How do you bind a patch that is acidic, basic and nonpolar all at once? This site on pseudoazurin, a bacterial copper protein, is made mostly of loops, with a run of carboxylates, a few positive side chains, and exposed prolines and methionines. The binder here is a nanobody, numbered sequentially along its chain.

Target sequence: MKTWLVAAWLCCSAGMATAAEHTVQMLNSGPEGSMVFSPQYLTVAVGDTVRFKAVNSGHYVRSLALPDGVEPWLSEEDQDYSVRIDQPGVYFYMCPPHLMMAMVGIIQAGAPVNLAQVREVAADKRGRILMNGPRFDALLGRLR

Starting nanobody: EVQLVESGGGLVQAGGSLRLSCVASGINIENHRMAWYRQPPGNERDWVATIRKERTYYADSVKGRFTVSRDNAKNTLYLQMNSLEPEDTATYYCWDEFNEIWGQGTLVTVSS

Computed backbone of the complex, before any changes:
């Protein structure tokens, strides 16, 4: 019995969606309120790129919690900043001068493999939130 | 206990110069990413300048006119502002990213 029929199977599902580019705006005022990343919660595929667009002055991106193997994010003030999402998991980040106003965001790619880490960091940062606390809580409550 | 205190603001004629100081207490600012921001009347805080280690970065609107520097021995951040324009009128704030704290601000008024 020549069982090469199964070998046709080695070419599984490589037929790929082209990697997409997503935009997150850094805003003084947006649909979600004051001092926001818009959208605050973004679902992407592993391999996609996210472009942070510096729309208003005074914003930049710093990572708070990332999947294992991902280098920390730190952009320059008022500069557009792009990251490639190479690992599955939850990417939790902030605008450092506006953390007290809940200027944070989430990108999720695939399985949320570092969910416990993200929740721990979010709990730690929650004490620094002076404005827009319900927005922060709602955002983190979406994690699954 | 931990604070940043700005000083050196005031009224100056267009074309003039001012030097702002931001004195840190309760912390050591050496090697911290620190910045100056400014809030024009009726507006949000805009970024002005950042220092990280020995590198400095500037908003386009102040490039060539403003210089940020740090004196570790005095635990002080400076902003030298030259060729001031009326558009530079704002309250200027010192920011320390490492400690996540702001100063109280110092008012700069540039008259024509």
């Amino acid at each position: 019995m020549k069982t090469w029929l199964v070998a046709a199977w080695l070419c599984c599902s490589a037929g790929m969606a082209t990697a997409a580019e997503h935009t997150v705006q850094m805003l003084n005022s947006g649909p979600e309120g004051s001092m926001v990343f818009s959208p605050q919660y973004l679902t992407v595929a592993v391999g996609d790129t996210v472009r942070f667009k510096a729309v208003n002055s005074g914003h930049y991106v710093r990572s708070l919690a990332l999947p294992d193997g991902v280098e920390p994010w730190l952009s320059e003030e008022d500069q557009d900043y792009s990251v490639r999402i190479d690992q599955p998991g939850v990417y939790f980040y902030m605008c450092p001068p506006h953390l007290m106003m809940a200027m944070v965001g989430i990108i999720q790619a695939g399985a949320p493999v570092n969910l416990a880490q993200v929740r721990e960091v979010a709990a730690d940062k929650r004490g620094r939130i002076l404005m827009n606390g319900p927005r922060f809580d709602a955002l983190l409550g979406r994690l699954r | 206990e931990v604070q940043l205190v700005e000083s050196g603001g005031g009224l100056v004629q267009a074309g003039g110069s001012l030097r702002l100081s931001c004195v840190a207490s309760g912390i050591n600012i050496e090697n911290h990413r620190m910045a100056w921001y400014r809030q024009p009347p009726g507006n949000e805080r805009d970024w002005v300048a950042t220092i990280r280690k020995e590198r400095t970065y500037y908003a386009d609107s102040v490039k060539g006119r403003f210089t940020v520097s740090r004196d570790n021995a005095k635990n002080t951040l400076y902003l030298q502002m030259n060729s001031l324009e009326p558009e530079d009128t704002a309250t200027y704030y010192c920011w320390d990213e490492f400690n996540e704290i702001w100063g109280q601000g110092t008012l700069v008024t540039v008259s024509s």

Every structure and every effect on binding below is computed, not measured in an experiment.

## Mutant 1: W95Y

W95Y ranks far lower than the starting design. The binder's Trp95, in CDR3, lies against target Pro96 and Pro97, and with tyrosine there the complex cannot be modelled reliably. Proline rings sit well on aromatic faces, so the likely problem is that a single ring offers less surface than the indole.

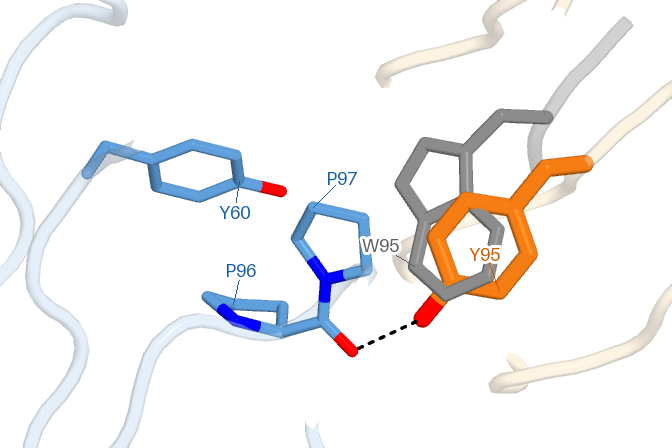
W95Y beside target Tyr60, Pro96 and Pro97, with the old side chain gray, the new one orange and target residues blue. Dashes in these pictures mark polar contacts in a single prediction; the text goes by what most predictions agree on, which may be fewer bonds.

## Mutant 2: R33Y

Predicted binding is much weaker with R33Y. In CDR1, the binder's Arg33 forms salt bridges with target Glu76 and Glu77, hydrogen bonds to the backbone of Ser75 and rests on Tyr60. The mutant has no convincing binding geometry. Tyrosine could in principle keep the ring contact, but it has no charge to offer the glutamates.

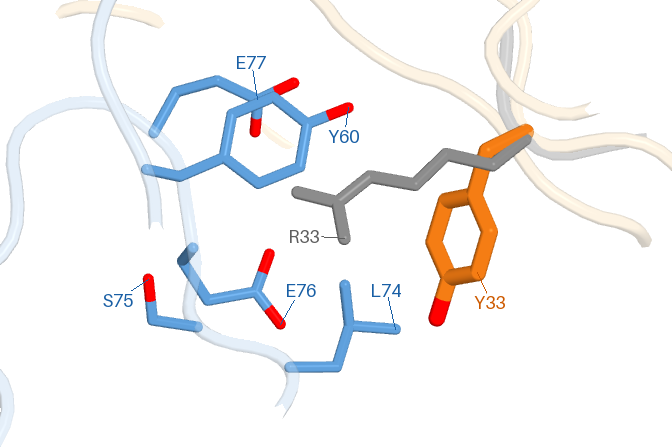
R33Y overlaid on the earlier pose, with target Tyr60, Ser75, Glu76 and Glu77.

## Mutant 3: R33K

R33K also sends computed binding sharply down, and the mutant's placement is uncertain. Lysine keeps the positive charge, so charge alone seems insufficient. Arginine's flat guanidinium can donate hydrogen bonds to several partners at once, which a shorter side chain with one amino group would struggle to copy.

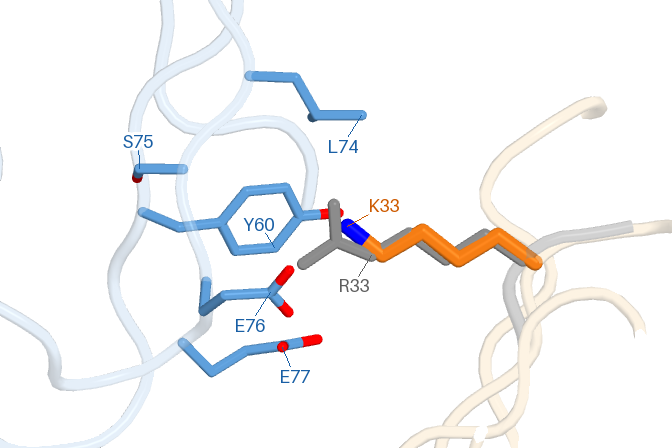
R33K overlaid on the earlier pose, near target Tyr60, Ser75, Glu76 and Glu77.

## Mutant 4: R52E

R52E ranks far higher and becomes the best design so far. The binder's Arg52, in CDR2, has a salt bridge with target Glu76, whereas its replacement only grazes target Arg62 and Leu74. The neighbours change too. Binder Arg33 loses its bonds to Ser75 and Glu76 and now sits near the like charge of Arg62, while binder Glu97 gains contact with that arginine.

These contacts do not readily explain so large a gain. Possibly, removing a positive charge makes the binder's face more compatible with Arg62. A salt bridge in a model is evidently not always worth keeping.

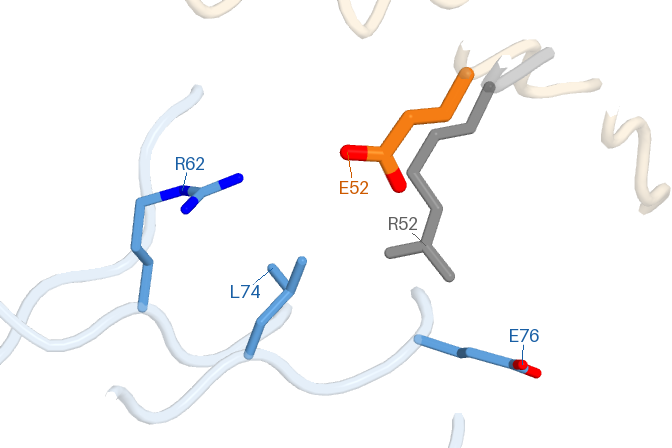
R52E with target Arg62, Leu74 and Glu76.

## Mutant 5: E97W

Added to the R52E design, E97W is predicted to destabilize the complex severely. The binder's Glu97, in CDR3, hydrogen bonds to target Tyr60, forms a salt bridge with Arg62, and lies against both of them and Pro96. No dependable arrangement emerges with tryptophan, which removes the charge and probably crowds this polar junction.

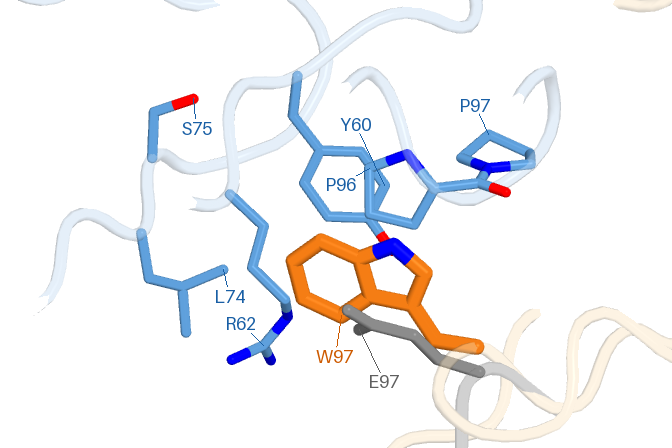
E97W overlaid on the earlier pose, among target Tyr60, Arg62 and Pro96.

## Mutant 6: E100D

With E100D, predicted binding is far weaker. The binder's Glu100, also in CDR3, pairs with two helical target residues, Lys125 and Arg128. It also leans on Arg128 and hydrogen bonds to it through the backbone. Aspartate has the same charge, yet the model cannot place the mutant with confidence, suggesting that the extra methylene is needed for reach.

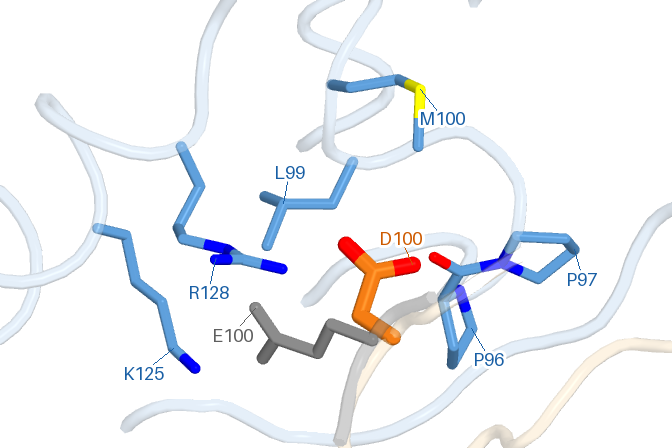
E100D overlaid on the earlier pose, facing target Lys125 and Arg128.

## Mutant 7: E97D

E97D ranks far below the best design so far, with no trustworthy model of the complex. The carboxylate is still present but sits closer to the binder's backbone. From there it may be unable to serve target Tyr60 and Arg62 together, as glutamate does.

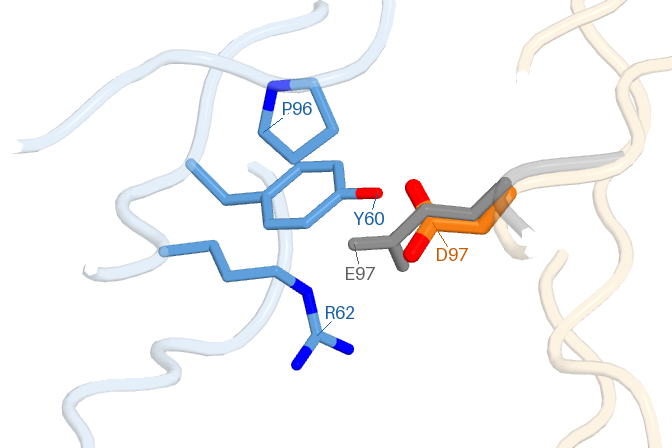
E97D overlaid on the earlier pose, beside target Tyr60, Arg62 and Pro96.

## Mutant 8: R33V

Computed binding drops steeply with R33V, and the docking becomes uncertain. In the R52E design, binder Arg33 still touches target Tyr60 and pairs with Glu77, despite being close to Arg62. Valine would remove any repulsion from Arg62, but it also gives up the salt bridge and most of the side chain's length, apparently a much greater cost.

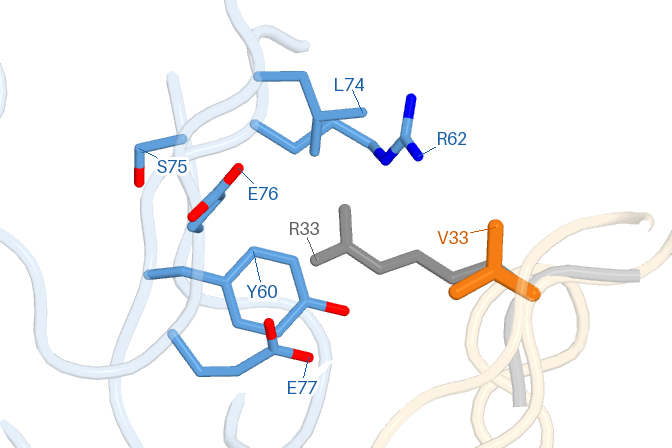
R33V overlaid on the earlier pose, near target Tyr60, Arg62 and Glu77.

## Mutant 9: E100V

E100V is predicted to destabilize the complex greatly. The binder's valine makes only a glancing contact with target Arg128, and the salt bridges to Lys125 and Arg128 are gone. Binder Glu97 also stops resting against Arg62. Taken with the aspartate result, this suggests that position 100 needs both negative charge and length.

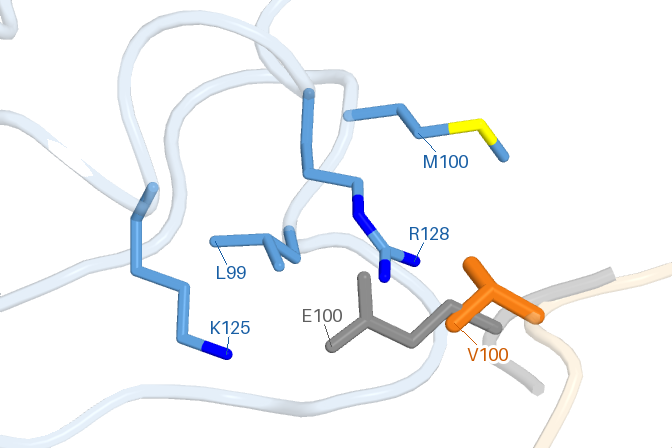
E100V with target Leu99, Met100, Lys125 and Arg128.

## Mutant 10: Y57L

Y57L ranks higher, and the design carrying both R52E and Y57L is now the best so far. The binder's Tyr57, in CDR2, lies against target Glu76 and Glu77 and hydrogen bonds to the latter. Leucine keeps only the contact with Glu76, and binder Arg33 comes away from Tyr60.

The contacts alone do not account for the improvement. One possibility is that a smaller side chain fits more easily against the acidic loop, while the hydroxyl is dispensable because Glu77 has other partners.

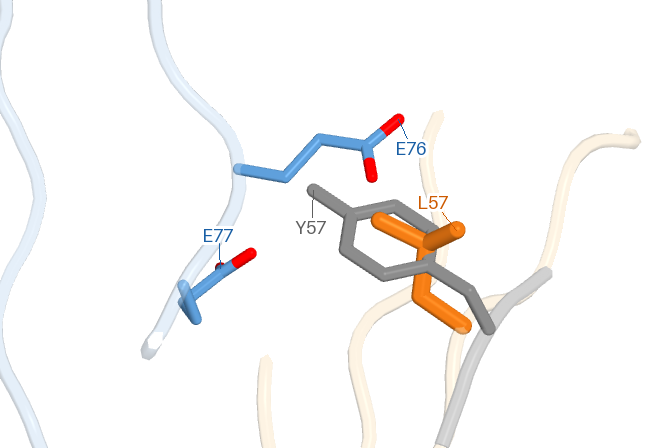
Y57L next to target Glu76 and Glu77.

## Mutant 11: E97K

On this double mutant, E97K makes predicted binding much weaker and leaves the binding mode unresolved. Binder Glu97 has kept its bonds to target Tyr60 and Arg62. Lysine reverses the charge, so an attraction to Arg62 would likely become a repulsion, in a region where the binder already places Arg33.

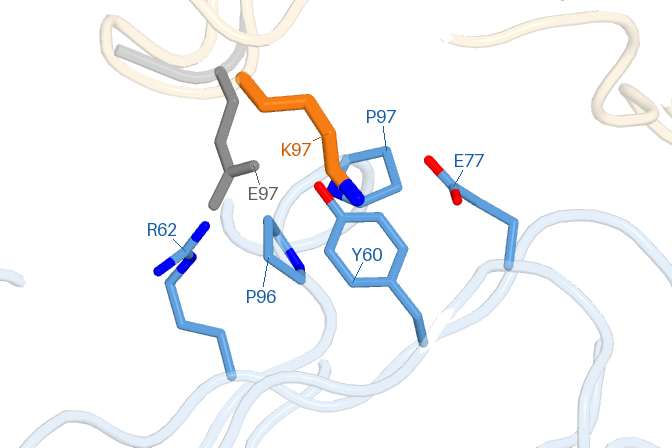
E97K overlaid on the earlier pose, with target Tyr60, Arg62 and Glu77.

## Mutant 12: W95V

W95V ranks much lower. In the best design so far, binder Trp95 touches target Tyr60 as well as Pro96 and Pro97, and the valine mutant yields no credible docked structure. Valine is hydrophobic but presumably far too small to span three rings, which fits the earlier result with tyrosine.

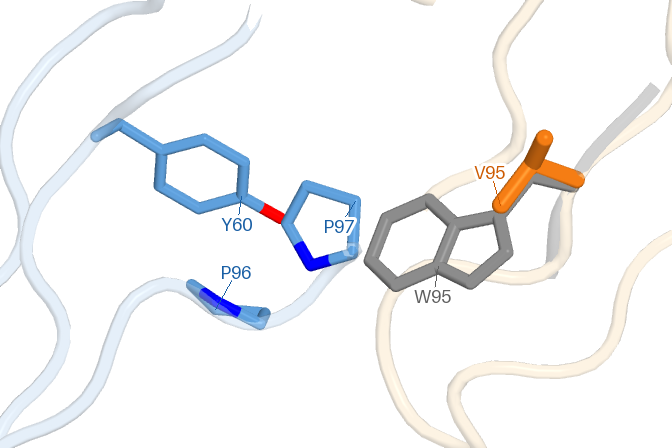
W95V overlaid on the earlier pose, against target Tyr60, Pro96 and Pro97.

## Mutant 13: E97Y

E97Y brings computed binding down a long way, without a reliable structure to inspect. A tyrosine hydroxyl could in principle hydrogen bond to target Tyr60, but it cannot replace the salt bridge to Arg62. As with tryptophan, an aromatic ring seems a poor substitute for the carboxylate.

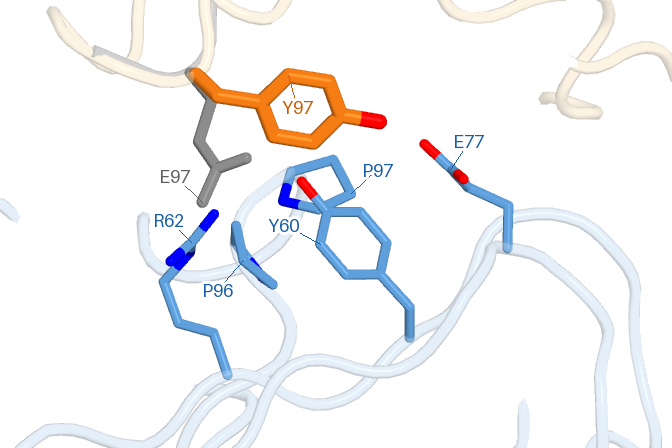
E97Y overlaid on the earlier pose, among target Tyr60, Arg62 and Pro96.

## Mutant 14: T50I

Predicted binding is far weaker for T50I. The binder's Thr50, in CDR2, sits against target Glu77 and hydrogen bonds to it. Isoleucine keeps the branched shape but swaps the hydroxyl for more hydrocarbon, and the model no longer settles on a bound arrangement. A plausible cause is that it covers a carboxylate without offering it a donor.

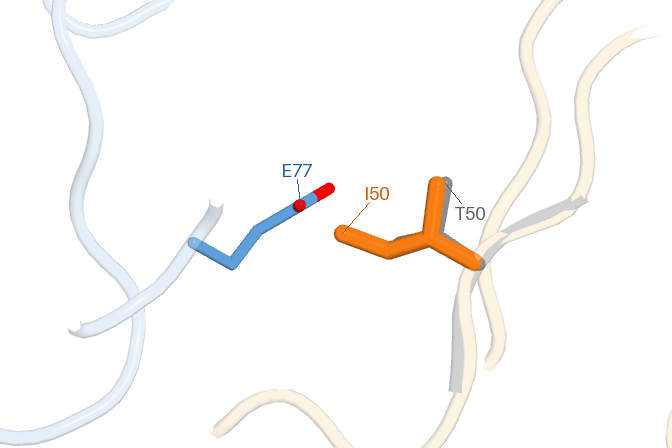
T50I overlaid on the earlier pose, beside target Glu77.

## Mutant 15: E97T

E97T is predicted to destabilize the complex heavily, and the mutant's position on the target is doubtful. Threonine is small and polar, so bulk cannot easily be blamed this time. More likely it lacks both the reach for target Tyr60 and the charge for Arg62.

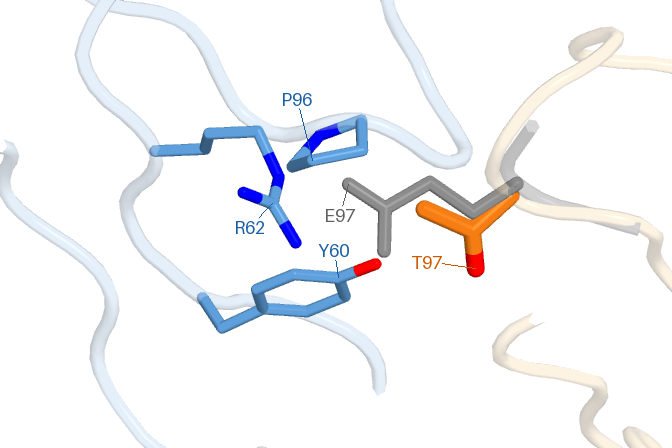
E97T overlaid on the earlier pose, near target Tyr60, Arg62 and Pro96.

## Mutant 16: W95E

Computed binding falls sharply with W95E, and no well-supported complex results. The mutation removes the broad indole that covers target Tyr60, Pro96 and Pro97. It also brings a charge to prolines that have no way to pair with it, probably adding a cost for shedding water.

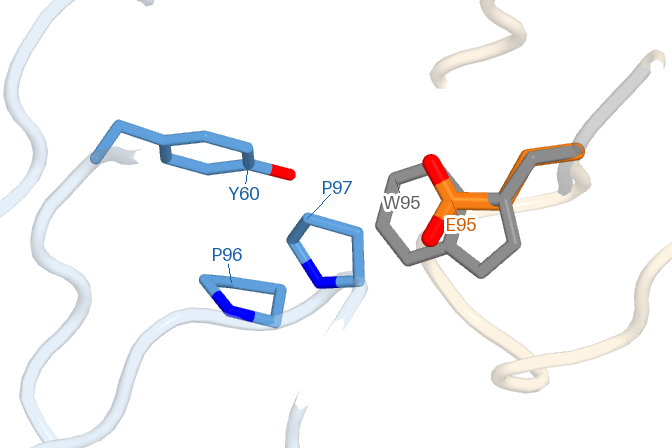
W95E overlaid on the earlier pose, facing target Tyr60, Pro96 and Pro97.

## Mutant 17: E97W

E97W, now tried with Leu57 present, again ranks far lower and cannot be docked convincingly. Binder Glu97 makes the same contacts with target Tyr60, Arg62 and Pro96 in both backgrounds, so the CDR2 change apparently does nothing to relax the need for glutamate.

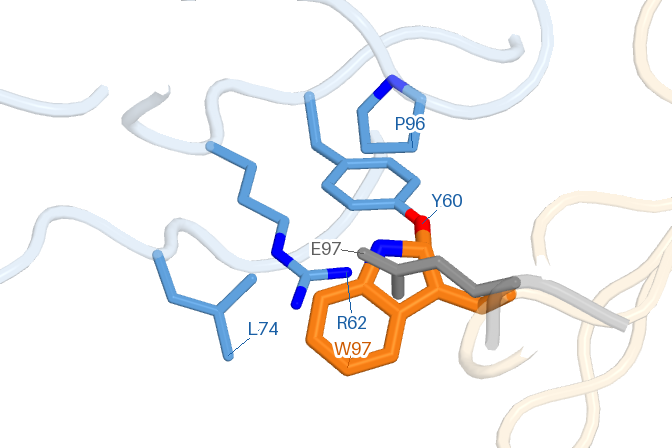
E97W with target Tyr60, Arg62, Leu74 and Pro96.

## Mutant 18: E100D

In the double mutant, E100D again gives much weaker predicted binding and an uncertain complex. Binder Glu100 no longer shows the backbone hydrogen bond here, but it retains both salt bridges to target Lys125 and Arg128. The repeated result supports the idea that side-chain reach matters.

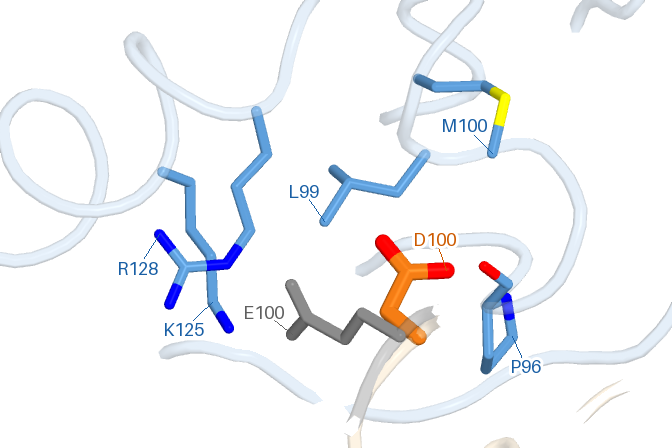
E100D overlaid on the earlier pose, near target Lys125 and Arg128.

## What this target wants

The best design overall carries R52E and Y57L. It ranks far higher than the starting nanobody, and its interface is predicted with confidence.

Final sequence: EVQLVESGGGLVQAGGSLRLSCVASGINIENHRMAWYRQPPGNERDWVATIEKERTLYADSVKGRFTVSRDNAKNTLYLQMNSLEPEDTATYYCWDEFNEIWGQGTLVTVSS

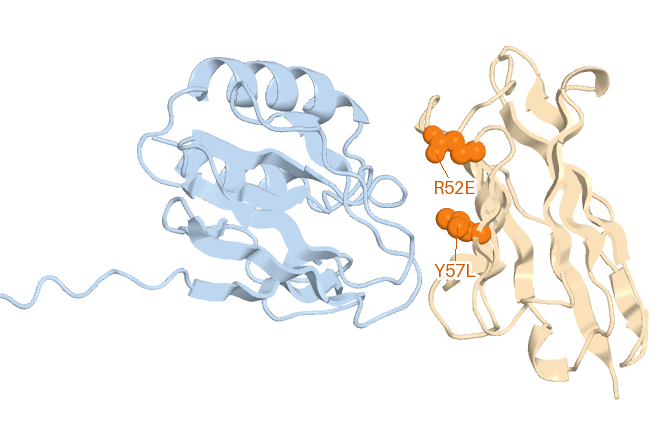
The final complex, with the target pale blue, the binder pale orange and the side chains changed by R52E and Y57L as orange spheres.

The predictions favor a large aromatic face over target Tyr60, Pro96 and Pro97, supplied by binder Trp95. Framework Tyr37 and Trp102 also contact Pro97, though neither is tested by mutation. The target's basic residues call for full-length glutamates: binder Glu97 for Arg62 and the neighbouring Tyr60, and binder Glu100 for Lys125 and Arg128. Target Glu77 is best served, among the residues tried, by binder Arg33 and the hydroxyl of Thr50.

At the CDR2 edge, the models prefer glutamate to arginine at position 52 and leucine to tyrosine at 57, even though each swap gives up a polar bond. They argue against shrinking Trp95, putting a nonpolar residue at 50, or replacing Arg33, Glu97 or Glu100. That includes the seemingly conservative swaps to lysine or aspartate, which keep the charge but change the shape and reach.